# Reshaping a minibinder for an Aeromicrobium MmcQ/YjbR protein

The target was an MmcQ/YjbR family DNA-binding protein from Aeromicrobium.

Target sequence: MGTAMTWDDVEAFLLRFPDTEKSTSWGMPGVKTGGTLVAWWRDRDDSPGCLAFKVDRAELEALVEDPDTPYFTIEHFRKFDSNAVLVRPEDVDPAELREQLTEAWIVTAKVKVRKAWLAENGRDA

Starting binder sequence: SRLDFEEILGMSNYQAMKVLRRALYRFMLSEDASPRDKDRAAALYRTYIEHRDPEALRAVIAILN

Here is the predicted structure of the unmutated complex.
Amino acid sequence: MGTAMTWDDVEAFLLRFPDTEKSTSWGMPGVKTGGTLVAWWRDRDDSPGCLAFKVDRAELEALVEDPDTPYFTIEHFRKFDSNAVLVRPEDVDPAELREQLTEAWIVTAKVKVRKAWLAENGRDA
Amino acid sequence: SRLDFEEILGMSNYQAMKVLRRALYRFMLSEDASPRDKDRAAALYRTYIEHRDPEALRAVIAILN
């Protein structure tokens, strides 16, 4: 696989999307779109060295219940009914993570912004 | 005619999600697809990924192919 993405790599990748900005929330660096967090570096006792990112709620369980994926959740996220999941970047191929970060932006972006981006950047066949 | 029911049904949830999501986004860009069909395909995709309902899978494949 390639070299794991650092938080700086994740931040730089996400900032290439429209309507994105750097943020800090509760001491954790992050990226927002339209004022809502897309991804953040959640290096906490219950998630050491982890990247958090938003997902489509319909896809959440497919990501975390499958034993073959590196994605997981924690009690804290379950308690607050979070639509985010966790990953250690060293456990996922960078190309795979870039795909998930793109989906994170898509699901979080304001509708008009998302629709404009999708019209210009349709998925490859 | 690129999506195959039995092949997708045999995938892990995660792999099926990636395959169907890509096909759905391409369909969303189609000028020939009606807004109604786009809304229906998106709903069927979510139903399959969330619940693994085989009828939803068959229906979404019919729209996307």
């Amino acid at each position: 696989m390639g070299t794991a993405m650092t938080w700086d790599d994740v931040e730089a990748f996400l900032l290439r999307f429209p309507d994105t900005e750097k943020s800090t929330s509760w001491g954790m660096p992050g990226v927002k779109t339209g004022g809502t967090l897309v991804a953040w570096w959640r290096d906490r006792d219950d998630s050491p060295g982890c990247l958090a990112f938003k997902v489509d709620r319909a896809e959440l369980e497919a990501l975390v219940e499958d034993p073959d994926t590196p994605y997981f959740t924690i009690e804290h996220f379950r308690k607050f009914d979070s639509n985010a999941v966790l990953v250690r970047p060293e456990d996922v191929d960078p190309a795979e993570l870039r795909e998930q970060l793109t989906e994170a932006w898509i699901v979080t972006a304001k509708v008009k912004v998302r629709k404009a981006w999708l019209a210009e950047n349709g998925r490859d066949a | 005619s690129r999506l195959d029911f039995e092949e997708i049904l045999g995938m892990s949830n995660y792999q099926a999600m990636k395959v169907l999501r890509r096909a759905l986004y391409r369909f969303m860009l189609s000028e020939d697809a009606s807004p109604r069909d786009k809304d229906r395909a998106a709903a069927l995709y979510r139903t399959y990924i969330e619940h693994r309902d085989p009828e939803a899978l068959r229906a979404v494949i019919a729209i996307l192919n």

All structures and binding outcomes here were predicted by computer, and none was measured in an assay.

## 1. Tyr14 to Ser and Tyr25 to Phe

For the binder variant with Tyr14 to Ser and Tyr25 to Phe, predicted binding deteriorated sharply. Tyr14 had rested against the target's Leu63, Thr69 and Tyr71 and hydrogen-bonded to its Glu96, while Tyr25 had bonded to target Glu103. The variant had no reliable bound structure, and either replacement could have been responsible. The starting design remained the reference, the best design so far.

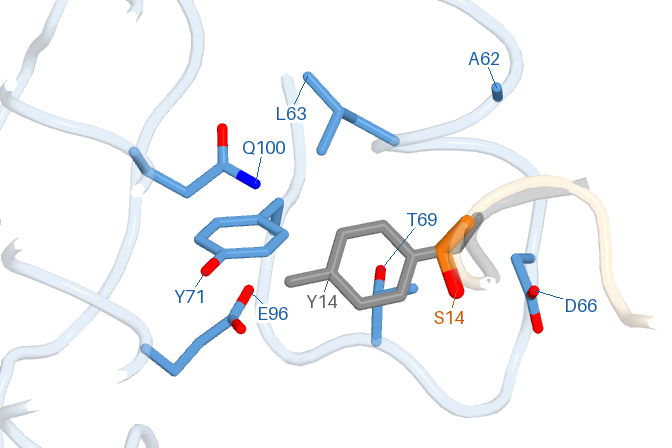
Tyr14 to Ser overlaid on the reference pose near target Leu63, Tyr71 and Glu96, with the old side chain gray, the new one orange and target residues blue. The close-ups each come from a single predicted structure, whose polar contacts are dashed; a bond that most other predictions lack is treated as absent in the text.

## 2. Met28 to Ala and Pro35 to Glu

Swapped into the reference, Met28 to Ala and Pro35 to Glu boosted predicted binding. Neither position touched the target consistently before or after, so the contacts did not explain the gain. Both replacements were carried forward.

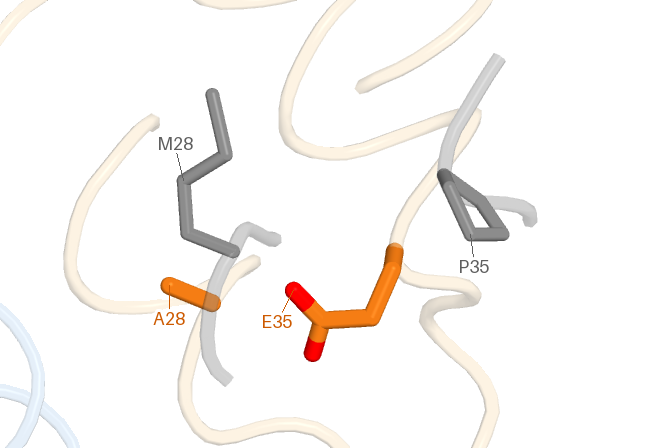
Met28 to Ala and Pro35 to Glu, with no target residue near enough to draw.

## 3. Arg46 to Lys and Glu50 to Arg

On this prediction, Arg46 to Lys with Glu50 to Arg would make binding weaker. Lysine preserved the salt bridge to target Asp56, and both positions still met target Ala58. With those contacts intact the cause was unclear, and the pair was dropped.

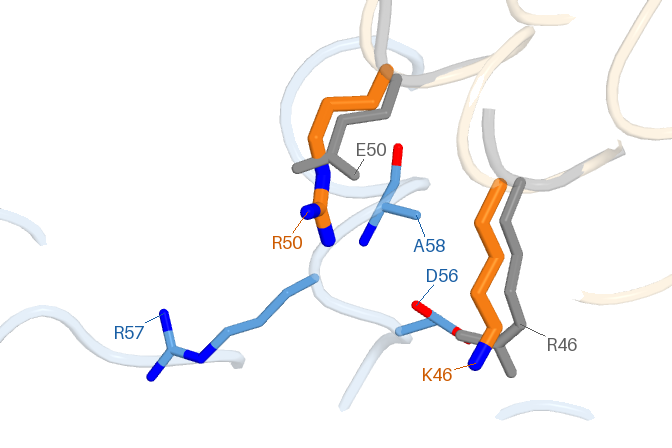
Arg46 to Lys and Glu50 to Arg beside target Asp56, Arg57 and Ala58.

## 4. Arg22 to Val and Tyr45 to Thr

For the variant with Arg22 to Val and Tyr45 to Thr, modelled binding fell steeply. Arg22 had no stable contact in the reference, whereas Tyr45 lay against target Glu59 and hydrogen-bonded to it. Threonine may have been too short to do likewise, but the variant could not be placed with confidence, and the valine may also have mattered.

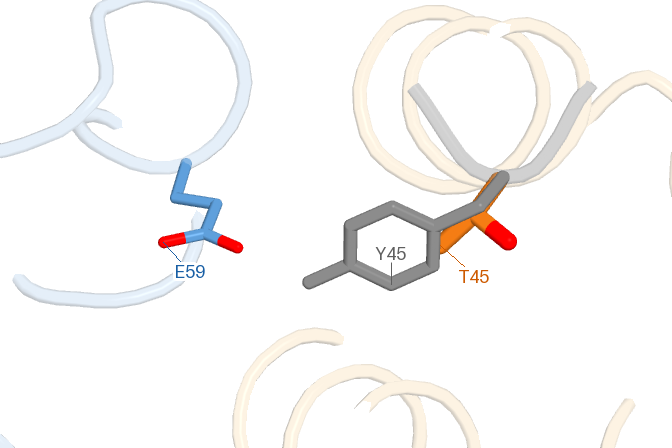
Tyr45 to Thr overlaid on the reference pose beside target Glu59.

## 5. Tyr14 to Gln

Introduced alone into the reference, Tyr14 to Gln severely impaired predicted binding and left no dependable complex. Glutamine can form hydrogen bonds but lacks a broad nonpolar face, which suggested that covering target Leu63, Thr69 and Tyr71 was an important part of the tyrosine's role.

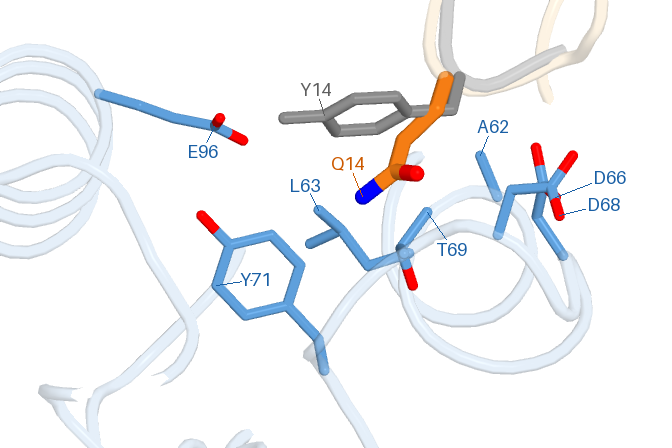
Tyr14 to Gln overlaid on the reference pose near target Leu63, Thr69, Tyr71 and Glu96.

## 6. Leu29 to Gln and Ile49 to Ala

By this calculation, Leu29 to Gln with Ile49 to Ala would make binding far weaker. Leu29 had touched target Gly122, and Ile49 had leaned on target Glu59. Both replacements removed nonpolar surface, but the variant's placement was uncertain and their effects could not be separated.

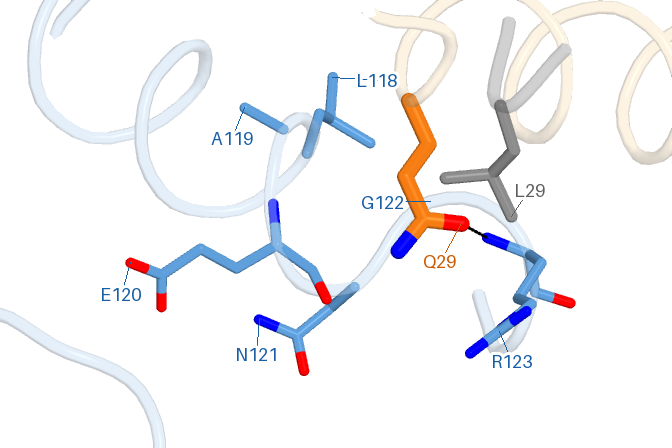
Leu29 to Gln near target Leu118, Gly122 and Arg123.

## 7. Met17 to Thr

For the Met17 to Thr variant, computed binding deteriorated greatly, and no convincing bound arrangement emerged. Methionine had stretched across target Glu59 and Leu63. Threonine probably could not fill that space, and its branched shape is also less suited to the binder's second helix, where this residue sat.

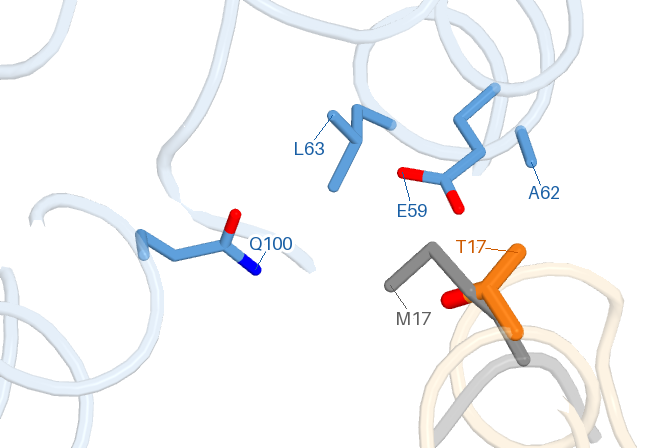
Met17 to Thr among target Glu59, Ala62, Leu63 and Gln100.

## 8. Arg21 to Asp and Arg46 to Asp

Placed in the reference, Arg21 to Asp and Arg46 to Asp badly impaired predicted binding. Arg21 had formed salt bridges with target Glu59 and Glu103, and Arg46 with target Asp56. No trustworthy complex was obtained, but the charge reversals plausibly turned attraction into repulsion at one or both sites.

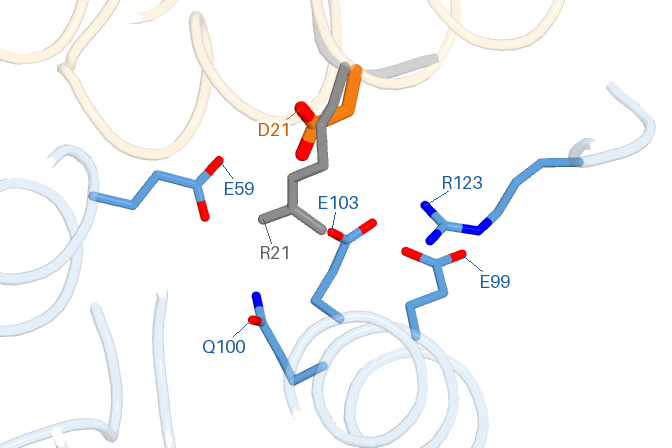
Arg21 to Asp overlaid on the reference pose near target Glu59, Gln100 and Glu103.

## 9. Tyr25 to Arg

On this prediction, Tyr25 to Arg would make binding stronger. The tyrosine, on the binder's second helix, had hydrogen-bonded to target Glu103 and touched target Leu118. Arginine instead made a salt bridge with Glu103 and reached target Gly122. A positive charge appeared to suit this acidic region, and the variant became the reference.

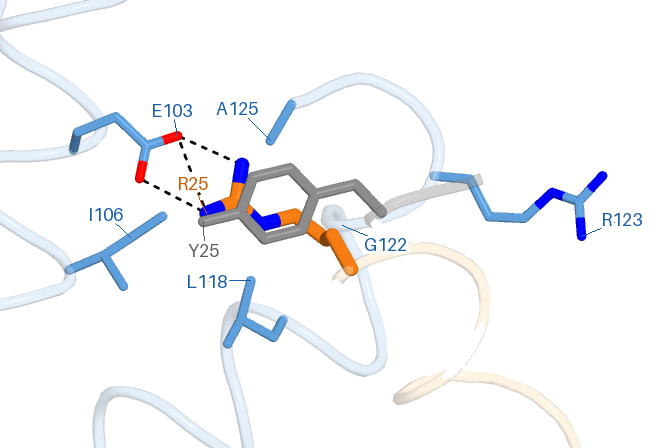
Tyr25 to Arg near target Glu103, Leu118 and Gly122.

## 10. Leu29 to Gly

For the Leu29 to Gly variant, predicted binding improved greatly. Leucine had pressed against Gly122 and Arg123 in the target's C-terminal tail, whereas glycine hydrogen-bonded to Arg123 through its own backbone. The binder's Arg22 and Arg25 now touched target Ala125, and Arg25 gained a salt bridge to target Glu99, although binder Lys18 and Arg21 lost theirs to target Glu99 and Glu103, respectively. Removing the side chain may have let the tail settle closer. Gly29 was kept.

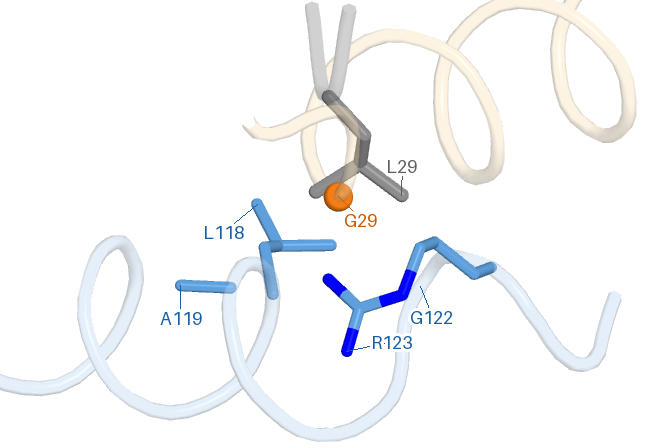
Leu29 to Gly beside target Leu118, Ala119, Gly122 and Arg123.

## 11. Asn13 to Arg and Arg26 to Val

Swapped into the reference, Asn13 to Arg and Arg26 to Val hardly altered modelled binding. Arg13 added a salt bridge to target Glu61, while Val26 only grazed the tail, losing Arg26's hydrogen bonds to target Gly122 and Ala125. Gain and loss may have cancelled, and neither replacement was adopted.

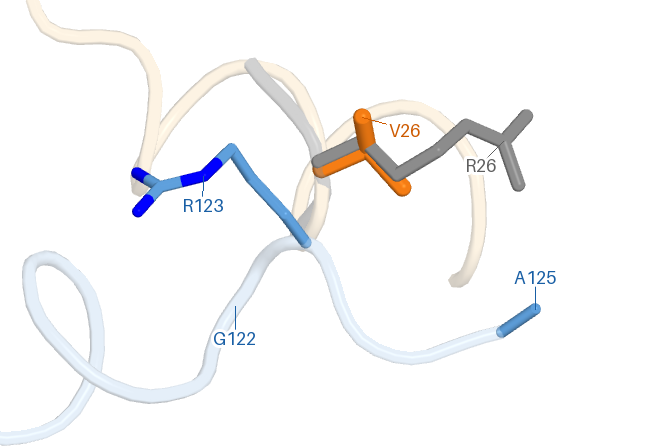
Arg26 to Val near target Gly122, Arg123 and Ala125.

## 12. Gly29 to Arg

As modelled, Gly29 to Arg would make binding much weaker. The backbone hydrogen bond to target Arg123 disappeared, and the new side chain put a positive charge beside that arginine. Binder Arg25 also lost its bridge to target Glu99. Bulk and repulsion probably both worked against the fit.

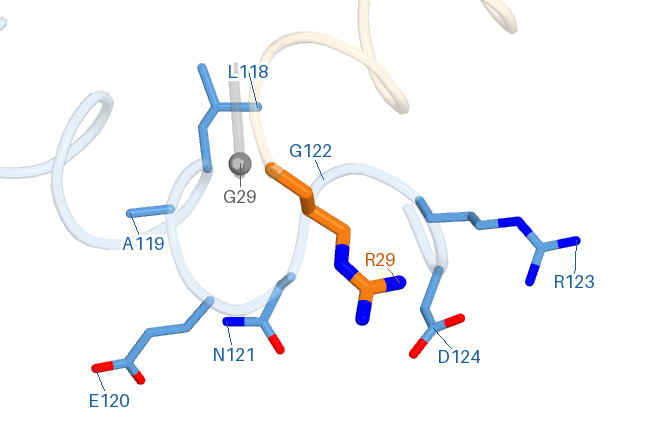
Gly29 to Arg near target Gly122, Arg123 and Asp124.

## 13. Arg25 to Tyr and Arg26 to Tyr

For the variant with Arg25 to Tyr and Arg26 to Tyr, predicted binding persisted about unchanged. Position 25 gave up two salt bridges, but hydrogen-bonded to target Glu103 and gained contact with target Ile106 and Leu118. Tyr26 retained the backbone bond to target Gly122. Broader packing may have offset the lost charges, and the reference stood.

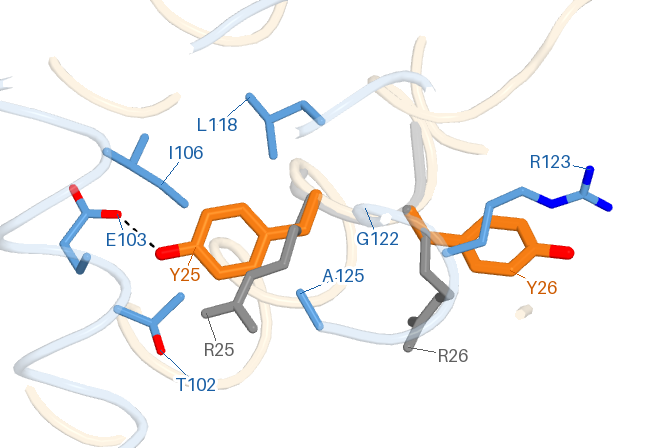
Arg25 to Tyr and Arg26 to Tyr near target Glu103, Ile106, Leu118 and Gly122.

## 14. Ala28 to Ser and Arg46 to Lys

Put into the reference, Ala28 to Ser and Arg46 to Lys did not appreciably alter computed binding. Serine still touched target Leu118, and lysine still paired with target Asp56. The pair was not kept, but it hinted that the loss in variant 3 owed more to Glu50 to Arg than to the lysine.

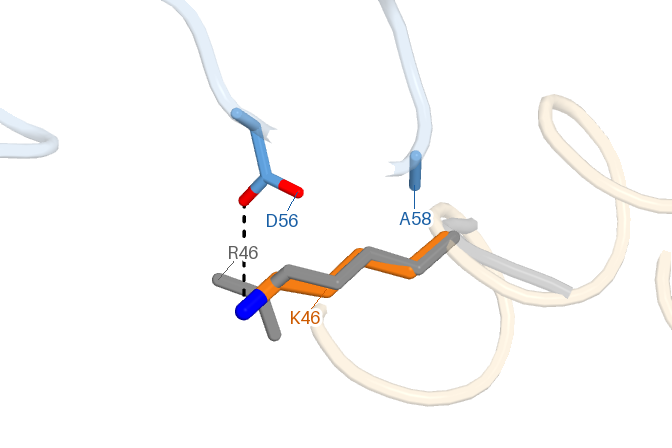
Arg46 to Lys beside target Asp56 and Ala58.

## 15. Arg26 to Gln

On this prediction, Arg26 to Gln would leave binding much the same. Glutamine rested on target Arg123 without the earlier bonds to target Gly122 and Ala125, while binder Arg21 regained its bridge to target Glu103. Arg26 stayed, though its contacts seemed dispensable.

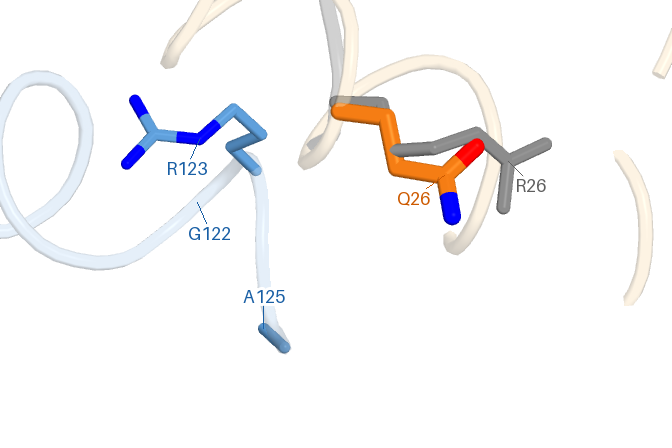
Arg26 to Gln near target Gly122, Arg123 and Ala125.

## 16. Tyr14 to Lys and Arg46 to Trp

For the variant with Tyr14 to Lys and Arg46 to Trp, expected binding deteriorated sharply, with no reliable placement on the target. Lysine put a charge where a ring had covered target Leu63 and Tyr71, and tryptophan could not form a salt bridge with target Asp56. Either might have caused the loss.

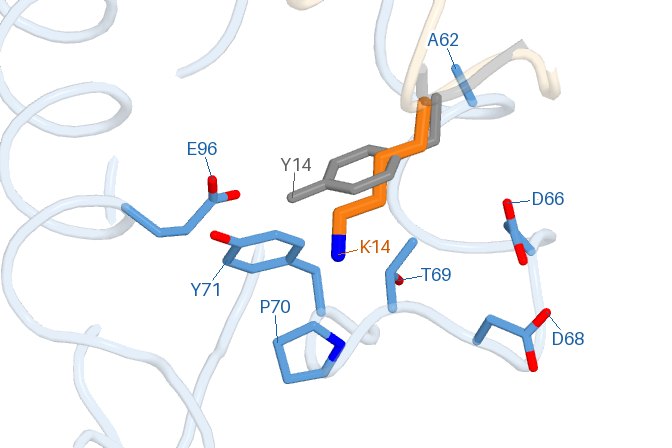
Tyr14 to Lys overlaid on the reference pose near target Thr69, Tyr71 and Glu96.

## 17. Arg22 to Phe

Swapped into the reference, Arg22 to Phe had little effect on predicted binding and was not retained. Both side chains touched target Ala125, although binder Arg26 lost its hold on that residue. Position 22 apparently did not need a charge.

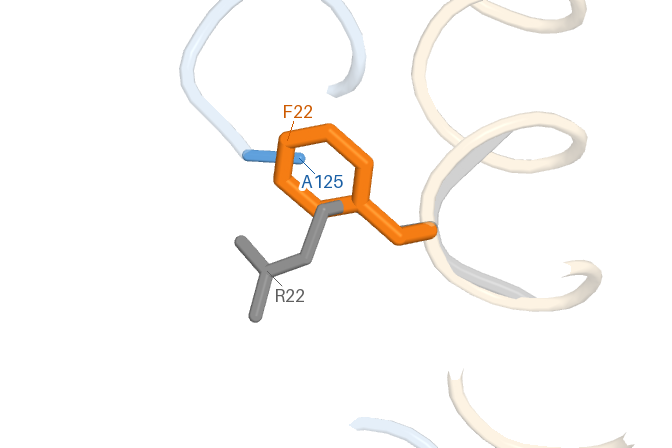
Arg22 to Phe beside target Ala125.

## 18. Tyr14 to Ile and Lys18 to Val

By this calculation, Tyr14 to Ile with Lys18 to Val would make binding about as strong as before. Isoleucine lost the contact with target Leu63 and the hydrogen bond to target Glu96, but still covered the target's Thr69 and Tyr71. Val18 met target Glu99, which also gained a salt bridge from binder Arg22. Nonpolar bulk at position 14 may therefore have mattered more than the hydroxyl, though Val18 could have compensated. The reference was unchanged.

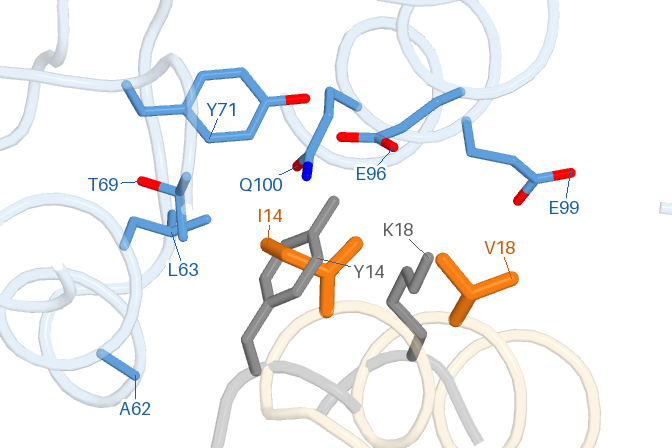
Tyr14 to Ile and Lys18 to Val near target Thr69, Tyr71, Glu96 and Glu99.

## 19. Ile49 to Asn

For the Ile49 to Asn variant, modelled binding dropped steeply. Isoleucine, on the binder's third helix, had lain against target Glu59, while asparagine touched target Ala58 instead. Losing the nonpolar support beside Glu59 was a likely cause, and may have contributed in variant 6 too.

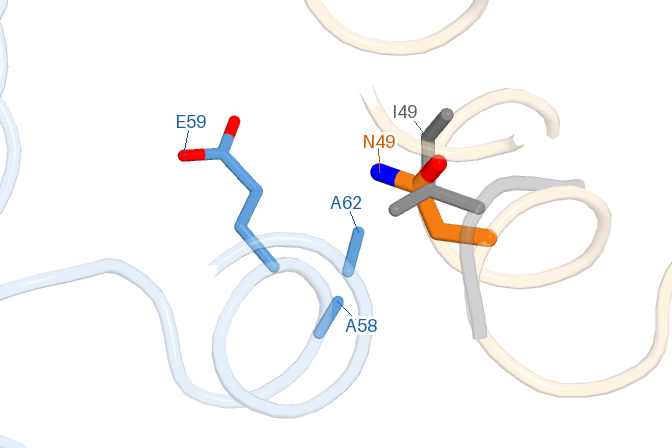
Ile49 to Asn near target Ala58, Glu59 and Ala62.

## What this target wants from a binder

Variant 10 was the best design overall and was predicted to bind far better than the start. It carried Tyr25 to Arg, Met28 to Ala, Leu29 to Gly and Pro35 to Glu.

Final binder sequence: SRLDFEEILGMSNYQAMKVLRRALRRFAGSEDASERDKDRAAALYRTYIEHRDPEALRAVIAILN

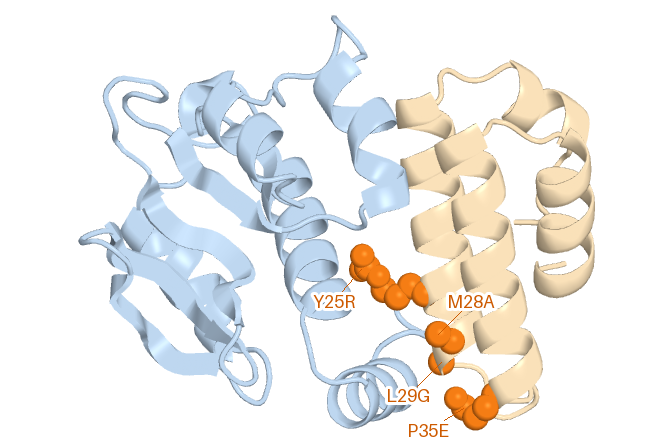
The final complex, with the target pale blue, the binder pale orange and side chains that differ from the start as orange spheres.

The predictions favored substantial, largely nonpolar side chains at binder positions 14, 17 and 49, covering the target's Glu59, Leu63, Thr69 and Tyr71. A single polar replacement at each was very costly. Binder Tyr45 probably helped hold Glu59, although it was changed only in a pair.

They also favored positive charges facing the target's acids: binder Arg21 at Glu59, Arg25 at Glu99 and Glu103, and arginine or lysine at position 46 beside Asp56. Only Arg25 was tested alone. At binder position 29, glycine fared best, apparently by letting the backbone meet the target's tail.

Binder positions 22 and 26 tolerated the replacements tried. Ala28 eventually touched target Leu118, and Glu35 joined binder Asp39 in pairing with target Lys115, but neither the Ala28 nor the Glu35 contact was steady when those replacements first helped.

On these predictions, the things to avoid were polar replacements at positions 14, 17 and 49, acids at 21 and 46 together, and a bulky side chain at 29.